# Antibody Fv variants against a Haloarculaceae Rec domain

The starting design was an antibody Fv that sat across the helices of a Haloarculaceae Rec domain and an adjoining loop. Everything said here about structures and binding outcomes comes from computational prediction, not measurement.

Target sequence: MADTIAVLLVDEDTDVLELTQTFLELEDDTISVTTETSARDALDRLESESFDCVVSDYSMPSMSGIEFLQEVRDRVPGLPFFFFTGKDREEVETEAGDIEITGHVRKGTGTERYGELADEIRSAVERS

Starting design: VH: QITLKESGPTLVKPTQTLTLTCTVSGFSLTDYDVHWIRQPPGKALEWLGVIGRRGRKHYNAAFMSRLTITKDNSKNQVVLTMNNMDPVDTATYYCARDGEDYSGLEYWGQGTLVTVSS VL: DIQMTQSPSSLSASVGDRVTITCKASQDILLLLAWYQQKPGKAPKLLIYDASNRATGVPDRFSGSGYGTDFTFTISSLQPEDIATYFCQQSFLHVYTFGQGTKLEIK

Here is the predicted structure of the unmutated complex.
């Protein structure tokens, strides 16, 4: 089992990136987060680096979360992919249609959301 | 409509154990954290602790040796237990929930005043 | 533990005045700062979350700013109904802490 879980975190809000990275790494010291502020830059990084998991915002102006998910699936089939979003799971899954989403964690539930996200990431990486 | 309501004794004797119940409606305890806060008369708010949607607990270090928070998801109840009450623990006790998308206590119970005296 | 220090402890101002209250954290809390209004005999009411965002239904005259350790809450034009005690609160890393409060009175 890898010593470090490499996570690519994508959100256009730099404060959200800093907060989410900080809490994920504090929740689980095996998690190492690389941040990107745009879906395009994240896709470029996926083409040059290896990651165990992608965590993405859903609502991004230049490329929607669903569009980004499709692009990730085209490049690295089977890579664990999570939405970290204010939308509930059912709403996101309806918009995704047949595209597989590894998991979904809803924002705005205090700091417990980061522990939940860390647990989901670990579980998904262990299954793959 | 989201509501929280505290219930339990309003008078407790020193050394006794306080048990308060927060009954929630309009949301599921499997989806949201619930916090306990108290406020001694005329004084600042004091955060006591939280029980998370998956049952994780975090307590204010000042109270952790005598404080327990539990819940029953099916009954929509969160229970605060505080041992060895003292007159300085006289306060209004609140339960509260964060907002939908942020860490800020948007929904509060009305509060219940607990007086600790002989 | 993270301590929150609020200034001033109390203040008195006239209707129409600009009111500023500050809150300092004992360590970096990023943007995780909320502001509450509490009227006598009532539970606190959330006004501002994540340092600068107004909660639903909160009037535009209430605003917040800050990041890291230094935070500011402003009422741009004080109204009679704004008489209350105001609290800041941090939510960094599971444990919440309240400031000691600022009692606001109208002259």
């Amino acid at each position: 089992m890898a010593d470090t879980i490499a996570v690519l975190l994508v959100d256009e809000d730099t404060d959200v990136l800093e907060l989410t990275q900080t809490f994920l790494e504090l929740e689980d010291d095996t998690i190492s987060v690389t941040t990107e502020t745009s879906a395009r830059d994240a896709l470029d990084r996926l083409e040059s680096e290896s990651f165990d998991c992608v965590v993405s915002d859903y609502s991004m102006p230049s490329m929607s979360g669903i569009e980004f998910l499709q692009e990730v699936r085209d490049r690295v089939p089977g890579l664990p992919f999570f939405f970290f979003t204010g939308k509930d799971r059912e709403e996101v899954e309806t918009e995704a249609g047949d595209i597989e989403i590894t998991g979904h964690v809803r924002k705005g539930t205090g700091t417990e959301r980061y522990g939940e996200l860390a647990d989901e990431i670990r579980s998904a990486v262990e299954r793959s | 409509q989201i509501t929280l309501k505290e219930s339990g004794p309003t008078l407790v004797k020193p050394t006794q154990t306080l048990t308060l119940t927060c009954t929630v409606s309009g949301f599921s305890l499997t989806d949201y954290d619930v916090h306990w806060i108290r406020q001694p008369p005329g004084k600042a708010l004091e955060w006591l602790g939280v029980i998370g949607r998956r049952g994780r607990k975090h307590y204010n270090a000042a109270f952790m040796s005598r404080l327990t928070i539990t819940k029953d998801n099916s009954k929509n109840q969160v229970v605060l237990t505080m041992n060895n009450m003292d007159p300085v623990d006289t306060a209004t006790y609140y339960c509260a929930r964060d907002g939908e998308d942020y860490s800020g206590l948007e929904y509060w119970g009305q509060g219940t005043l607990v007086t600790v005296s002989s | 533990d993270i301590q929150m220090t609020q200034s001033p402890s109390s203040l008195s101002a006239s209707v129409g005045d600009r009111v500023t209250i500050t809150c300092k954290a004992s360590q970096d809390i990023l943007l995780l700062l909320a502001w509450y209004q509490q009227k006598p005999g009532k539970a606190p009411k959330l006004l501002i979350y994540d340092a600068s965002n107004r909660a639903t239904g909160v009037p535009d005259r209430f605003s917040g700013s800050g990041y890291g350790t230094d935070f500011t809450f402003t009422i741009s034009s004080l109204q009679p109904e704004d008489i209350a005690t105001y609290f800041c609160q941090q939510s960094f890393l599971h444990v919440y802490t309240f400031g000691q409060g600022t009692k606001l009175e109208i002259k």

HC and LC mark the binder's heavy and light chains, each numbered sequentially rather than by an antibody scheme.

LC Leu30, Leu32, Phe92 and Leu93 covered a largely hydrophobic patch formed by target Leu19, Thr22, Phe23 and Leu26. In CDR-H2, HC Arg53, Arg54 and Arg56 faced acidic target residues, including Glu116 and Asp119. HC Tyr32 lay against target Thr109 in the loop, and HC Glu100 paired with target Arg106.

## Trial 1

HC Asp33→Lys + HC Gly99→Pro + HC Glu100→Arg altered CDR-H1 and CDR-H3. The aspartate had grazed target Thr109, Gly110 and Glu112, the glycine had no consistent partner, and the glutamate had formed a salt bridge with target Arg106. As long as these replacements were included, the binder was predicted to fall far short of the starting design, which remained the current lead.

No reliable pose emerged. An arginine facing target Arg106 may have been repelled, but the three effects could not be separated.

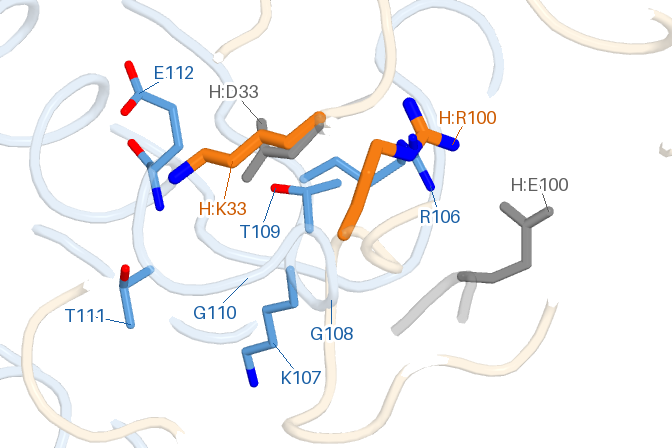
HC Asp33→Lys and HC Glu100→Arg are overlaid on the earlier pose near target Arg106, Thr109 and Glu112, with old side chains gray, new ones orange and target residues blue. Here and below, any dashes link polar atoms that lie close in one sampled model; a bond that most other predictions lack is treated as absent in the text.

## Trial 2

HC Arg54→Gly + HC Arg56→Tyr + LC His94→Lys changed three partners of acidic residues. HC Arg54 had paired with target Glu116 and Glu120, and HC Arg56 with target Glu27 and Asp119, while LC His94 in CDR-L3 had hydrogen-bonded to target Glu27. When this set was applied, predicted binding went down sharply, and it was not kept.

The variant could not be placed with confidence. Losing two positive charges against an acidic surface was a plausible cause, though the LC replacement may have contributed.

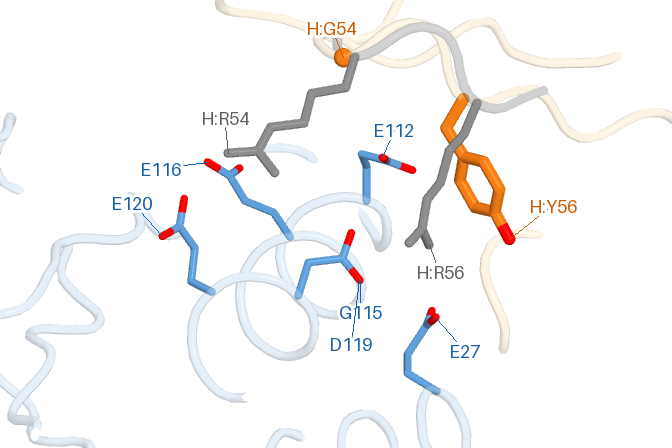
HC Arg56→Tyr and HC Arg54→Gly are overlaid on the earlier pose near target Glu27, Glu116, Asp119 and Glu120.

## Trial 3

HC Arg56→Lys kept the charge of a residue that had bridged target Glu27 and Asp119 and rested against target Glu112 and Gly115. Upon this replacement, the complex was predicted to form far less readily, so the current lead stood.

No dependable pose was found. Charge alone was evidently insufficient in this setting, perhaps because lysine lacks arginine's reach and its broad hydrogen-bonding group.

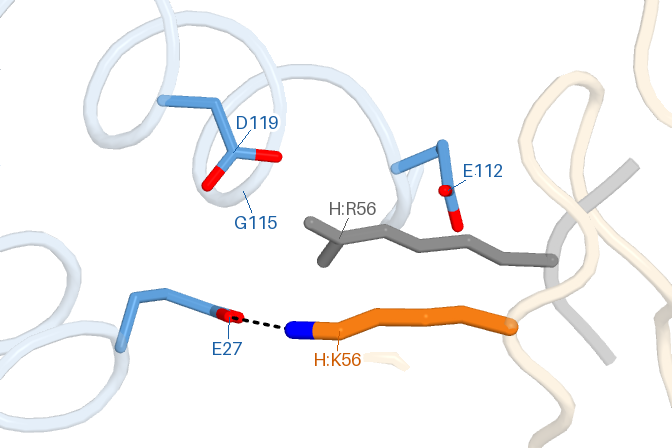
HC Arg56→Lys is shown with target Glu27, Glu112, Gly115 and Asp119.

## Trial 4

HC Asp101→Leu + HC Tyr102→Asn + LC Leu32→Trp involved CDR-H3 and CDR-L1. The HC residues had brushed target Gly108 and Gly110, respectively, and the leucine had packed against target Leu19 and Phe23. With these included, the binder was expected to underperform the current lead by a wide margin, and they were dropped.

The binding mode was unresolved. Tryptophan may have crowded the hydrophobic patch, but either HC replacement could also have been responsible.

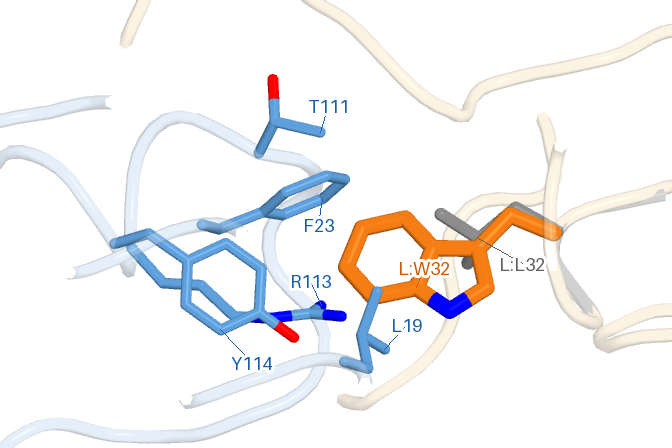
LC Leu32→Trp is overlaid on the earlier pose near target Leu19, Phe23 and Tyr114.

## Trial 5

HC Glu100→Asp shortened the CDR-H3 side chain that had paired with target Arg106. When it was applied, predicted binding stayed about flat, and the current lead was retained.

The aspartate lost the salt bridge and only skimmed target Gly108 and Thr109. Meanwhile, LC Leu31 gained contact with target Leu19, and the LC Leu93 backbone hydrogen-bonded to target Thr111, which may have offset the loss.

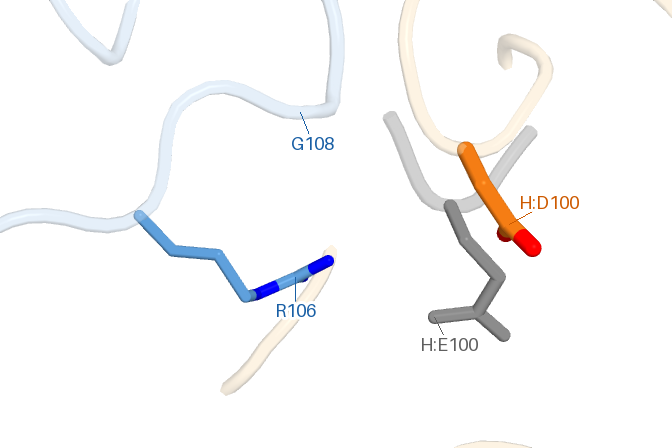
HC Glu100→Asp is shown with target Arg106 and Gly108.

## Trial 6

LC Phe92→Leu replaced a CDR-L3 ring that had rested on target Thr22 and Phe23. Upon this change, the modelled complex formed about as readily, and the current lead kept its phenylalanine.

Leucine held on to target Phe23 alone. HC Asp33 and His58 picked up target Glu112 as HC Arg56 released it, and HC Asp98 met target Gly110. A smaller hydrophobic side chain seemed adequate here.

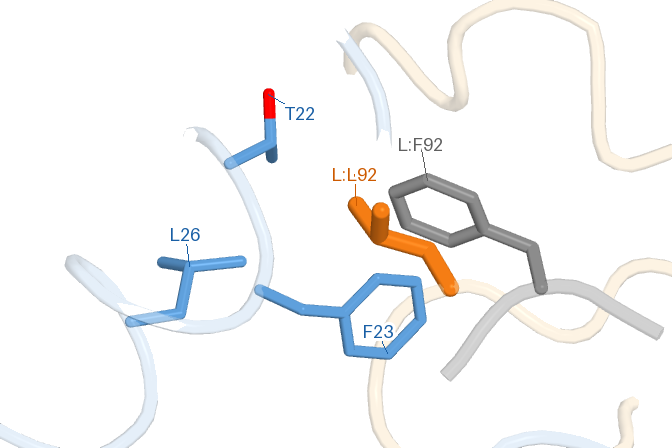
LC Phe92→Leu is shown with target Thr22, Phe23 and Leu26.

## Trial 7

HC Arg53→Trp + HC Arg56→His + HC Asp101→Gly changed CDR-H2 and CDR-H3. HC Arg53 had hydrogen-bonded to target Thr109 and paired with target Glu116, HC Arg56 had bridged target Glu27 and Asp119, and HC Asp101 had grazed target Gly108. As long as all three were included, the binder was predicted to outbind the starting design, and this variant became the current lead.

The tryptophan lay against target Arg113 and Glu116, the histidine scarcely reached target Glu112, and the glycine made a backbone-to-backbone hydrogen bond with target Thr109. HC Asp31, Asp98 and Tyr102 gained contacts with target Arg113, Thr109 and Leu19, respectively, while LC Leu31 left target Asp15. Glycine may have let CDR-H3 settle closer while the ring added packing, though no single replacement could be credited. In this combination, the HC Arg56 salt bridges were dispensable.

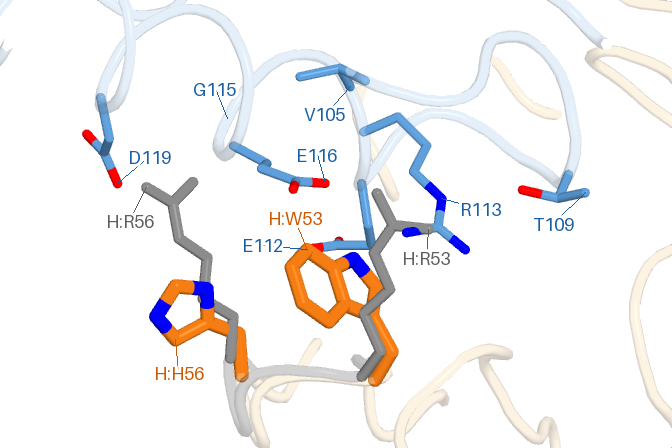
HC Arg53→Trp and HC Arg56→His are shown with target Glu112, Arg113, Glu116 and Asp119.

## Trial 8

HC Asp98→Pro + HC Tyr102→Glu + LC His94→Asn altered both CDR3 loops. The aspartate had touched target Thr109, the tyrosine had nestled among target Val16, Leu19, Lys107, Gly108 and Tyr114, and the histidine had hydrogen-bonded to target Glu27 and Glu112. When these were applied, predicted binding went down, and they were set aside.

The glutamate still touched target Leu19 and bonded to target Arg113 and Tyr114. The asparagine met target Thr111, while the proline had no lasting contact. The backbone hydrogen bonds from HC Asp31 and Gly101 disappeared, suggesting that new polar contacts did not make up for a disturbed fit.

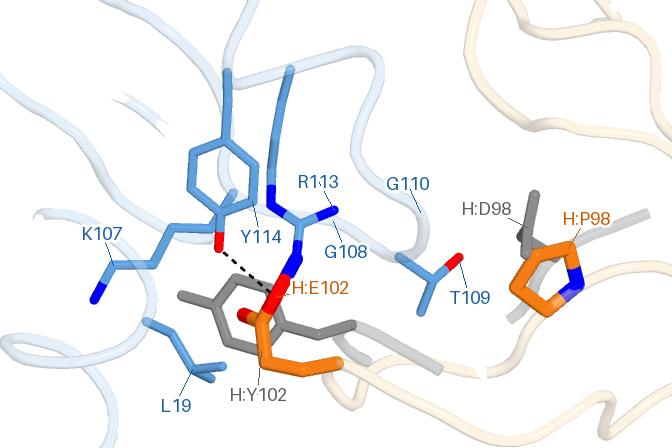
HC Tyr102→Glu and HC Asp98→Pro are shown with target Leu19, Thr109, Arg113 and Tyr114.

## Trial 9

HC Tyr102→Lys exchanged only the ring lodged between target Val16, Leu19, Tyr114 and the loop. Upon this replacement, the complex was predicted to form much less readily, leaving the current lead in place.

No trustworthy pose resulted. This partly hydrophobic site probably suited an aromatic ring better than a charged chain, consistent with the glutamate variant.

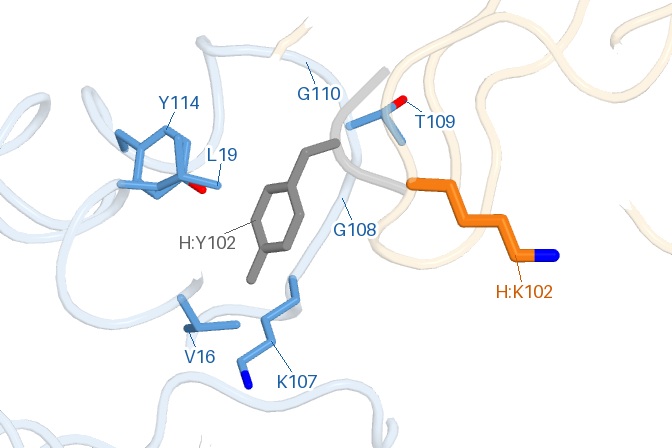
HC Tyr102→Lys is shown with target Val16, Leu19, Lys107 and Tyr114.

## Trial 10

HC Trp53→Asn + HC Glu100→Gln + LC Leu30→His spanned the interface. The tryptophan had covered target Arg113 and Glu116, the glutamate had paired with target Arg106, and the leucine had touched target Glu18 and Leu19. With this set included, the binder was expected to trail far behind the current lead, which was kept.

The variant's position was uncertain. Losing two packing side chains and a salt bridge together may have been too much, but their shares were unknown.

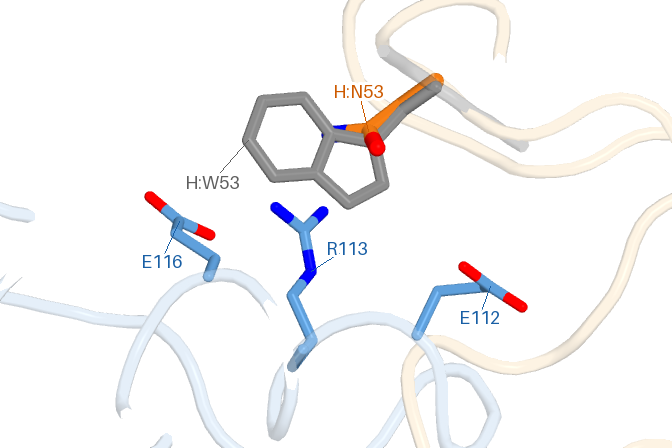
HC Trp53→Asn is overlaid on the earlier pose near target Glu112, Arg113 and Glu116.

## Trial 11

HC Tyr32→Arg replaced a CDR-H1 residue that had hydrogen-bonded to target Arg106 and leaned on both it and target Thr109. When it was applied, computed binding went down, so the tyrosine stayed.

The new arginine sat close to target Arg106. HC Asp98 and Gly101 lost their hold on target Thr109, and HC Tyr102 left target Leu19. Repulsion between the arginines probably unsettled neighbouring CDR-H3.

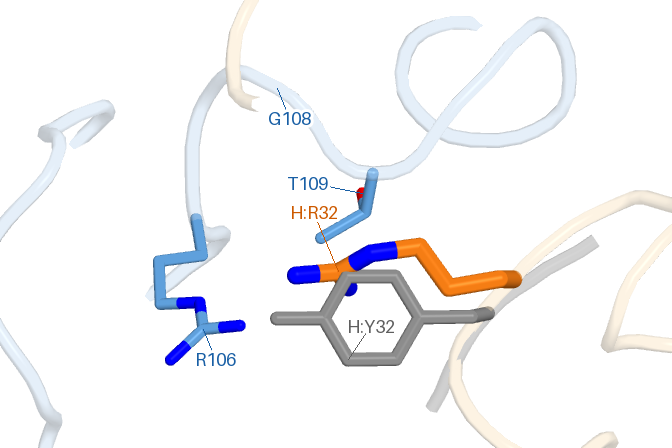
HC Tyr32→Arg is shown with target Arg106, Gly108 and Thr109.

## Trial 12

HC Asp98→Gln lengthened and neutralized a CDR-H3 residue that had rested against target Thr109. Upon this change, the modelled complex formed less readily, and the current lead was unchanged.

Glutamine only brushed target Gly110 and Thr111. HC Asp33 gained hydrogen bonds to target Thr111, but HC Gly101 lost its bond to target Thr109, and HC Tyr102 lost target Leu19 and Lys107. The longer side chain may have displaced CDR-H3.

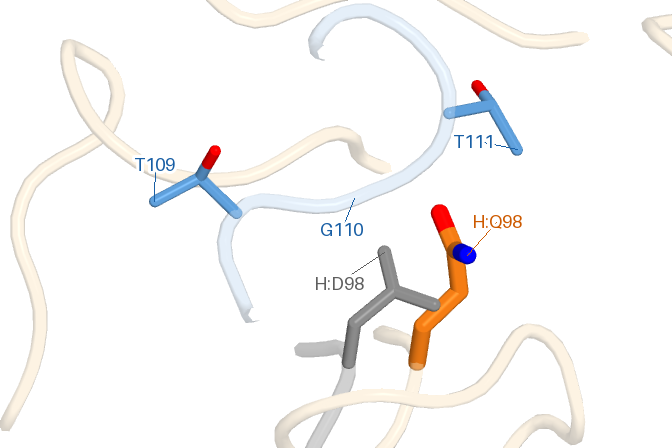
HC Asp98→Gln is shown with target Thr109, Gly110 and Thr111.

## Trial 13

HC His58→Lys changed a CDR-H2 residue that had hydrogen-bonded to target Glu112. As long as it was included, the binder was predicted to underperform the current lead badly, and it was not carried forward.

There was no reliable pose to explain the result. Histidine's compact shape may have mattered more than placing a full positive charge near the glutamate.

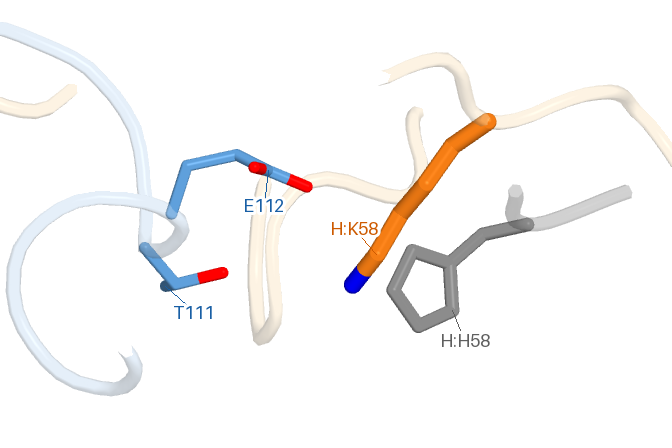
HC His58→Lys is shown with target Thr111 and Glu112.

## Trial 14

LC Leu93→Pro replaced a CDR-L3 residue that, in the current lead, made only glancing contact with target Phe23 and Leu26. When it was applied, predicted binding went up greatly, and the variant became the current lead.

Proline packed against target Phe23, and its backbone hydrogen-bonded to target Thr111. LC Leu31 and Leu32 gained contacts with target Asp15 and Thr111, respectively, and HC Glu100 added a backbone bond to target Thr109. Proline restricts backbone motion, so it may have held CDR-L3 in a shape that seated both chains better.

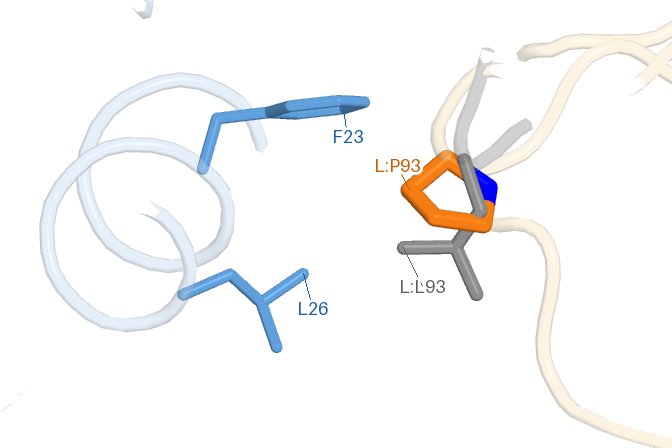
LC Leu93→Pro is shown with target Phe23 and Leu26.

## Trial 15

HC Trp53→Tyr exchanged the CDR-H2 ring that had lain on target Arg113 and Glu116. Upon this replacement, the complex was predicted to form more readily, and the variant became the current lead.

Tyrosine kept both contacts, added target Glu112 and hydrogen-bonded to target Glu116. A ring bearing a hydroxyl probably suited this charged helix by combining packing with a polar bond.

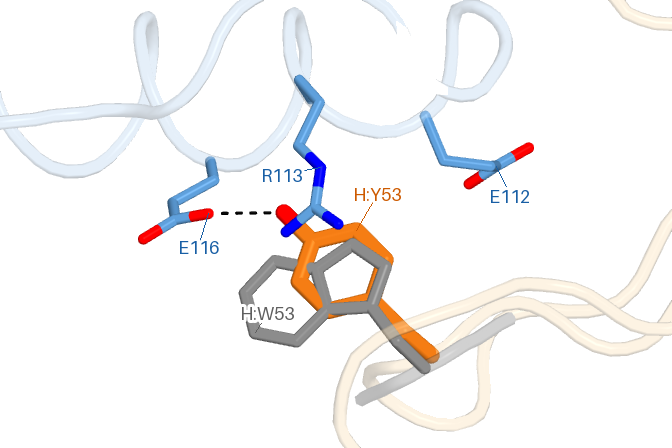
HC Trp53→Tyr is shown with target Glu112, Arg113 and Glu116.

## The final design and what the predictions favored

The best design carried HC Arg53→Tyr + HC Arg56→His + HC Asp101→Gly + LC Leu93→Pro. It was predicted to bind far better than the starting design, with a confidently modelled interface.

Final design: VH: QITLKESGPTLVKPTQTLTLTCTVSGFSLTDYDVHWIRQPPGKALEWLGVIGYRGHKHYNAAFMSRLTITKDNSKNQVVLTMNNMDPVDTATYYCARDGEGYSGLEYWGQGTLVTVSS VL: DIQMTQSPSSLSASVGDRVTITCKASQDILLLLAWYQQKPGKAPKLLIYDASNRATGVPDRFSGSGYGTDFTFTISSLQPEDIATYFCQQSFPHVYTFGQGTKLEIK

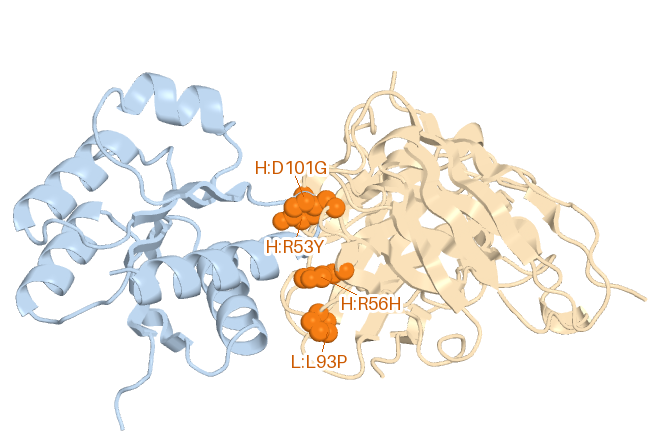
The whole final complex is shown with the target pale blue, the binder pale orange and side chains that differ from the start as orange spheres.

On the patch around target Leu19 and Phe23, the predictions favored hydrophobic cover: leucines at LC 30 and 32, phenylalanine or leucine at LC 92, and especially proline at LC 93. Along the target loop, they favored a close backbone fit, with the short HC Asp98 and Gly101 and the aromatic HC Tyr102. Target Arg106 was partnered by HC Tyr32 and an acidic residue at HC 100. The helix bearing target Glu112 and Glu116 was best matched by tyrosine at HC 53 and histidine at HC 58.

The predictions argued against positive charge near target Arg106, charged residues at HC 102, and changes that pulled CDR-H3 off target Thr109. Lysine also fared poorly at HC 56 and 58 despite acidic neighbours, suggesting that shape and hydrogen-bond geometry counted for more than opposite charge alone.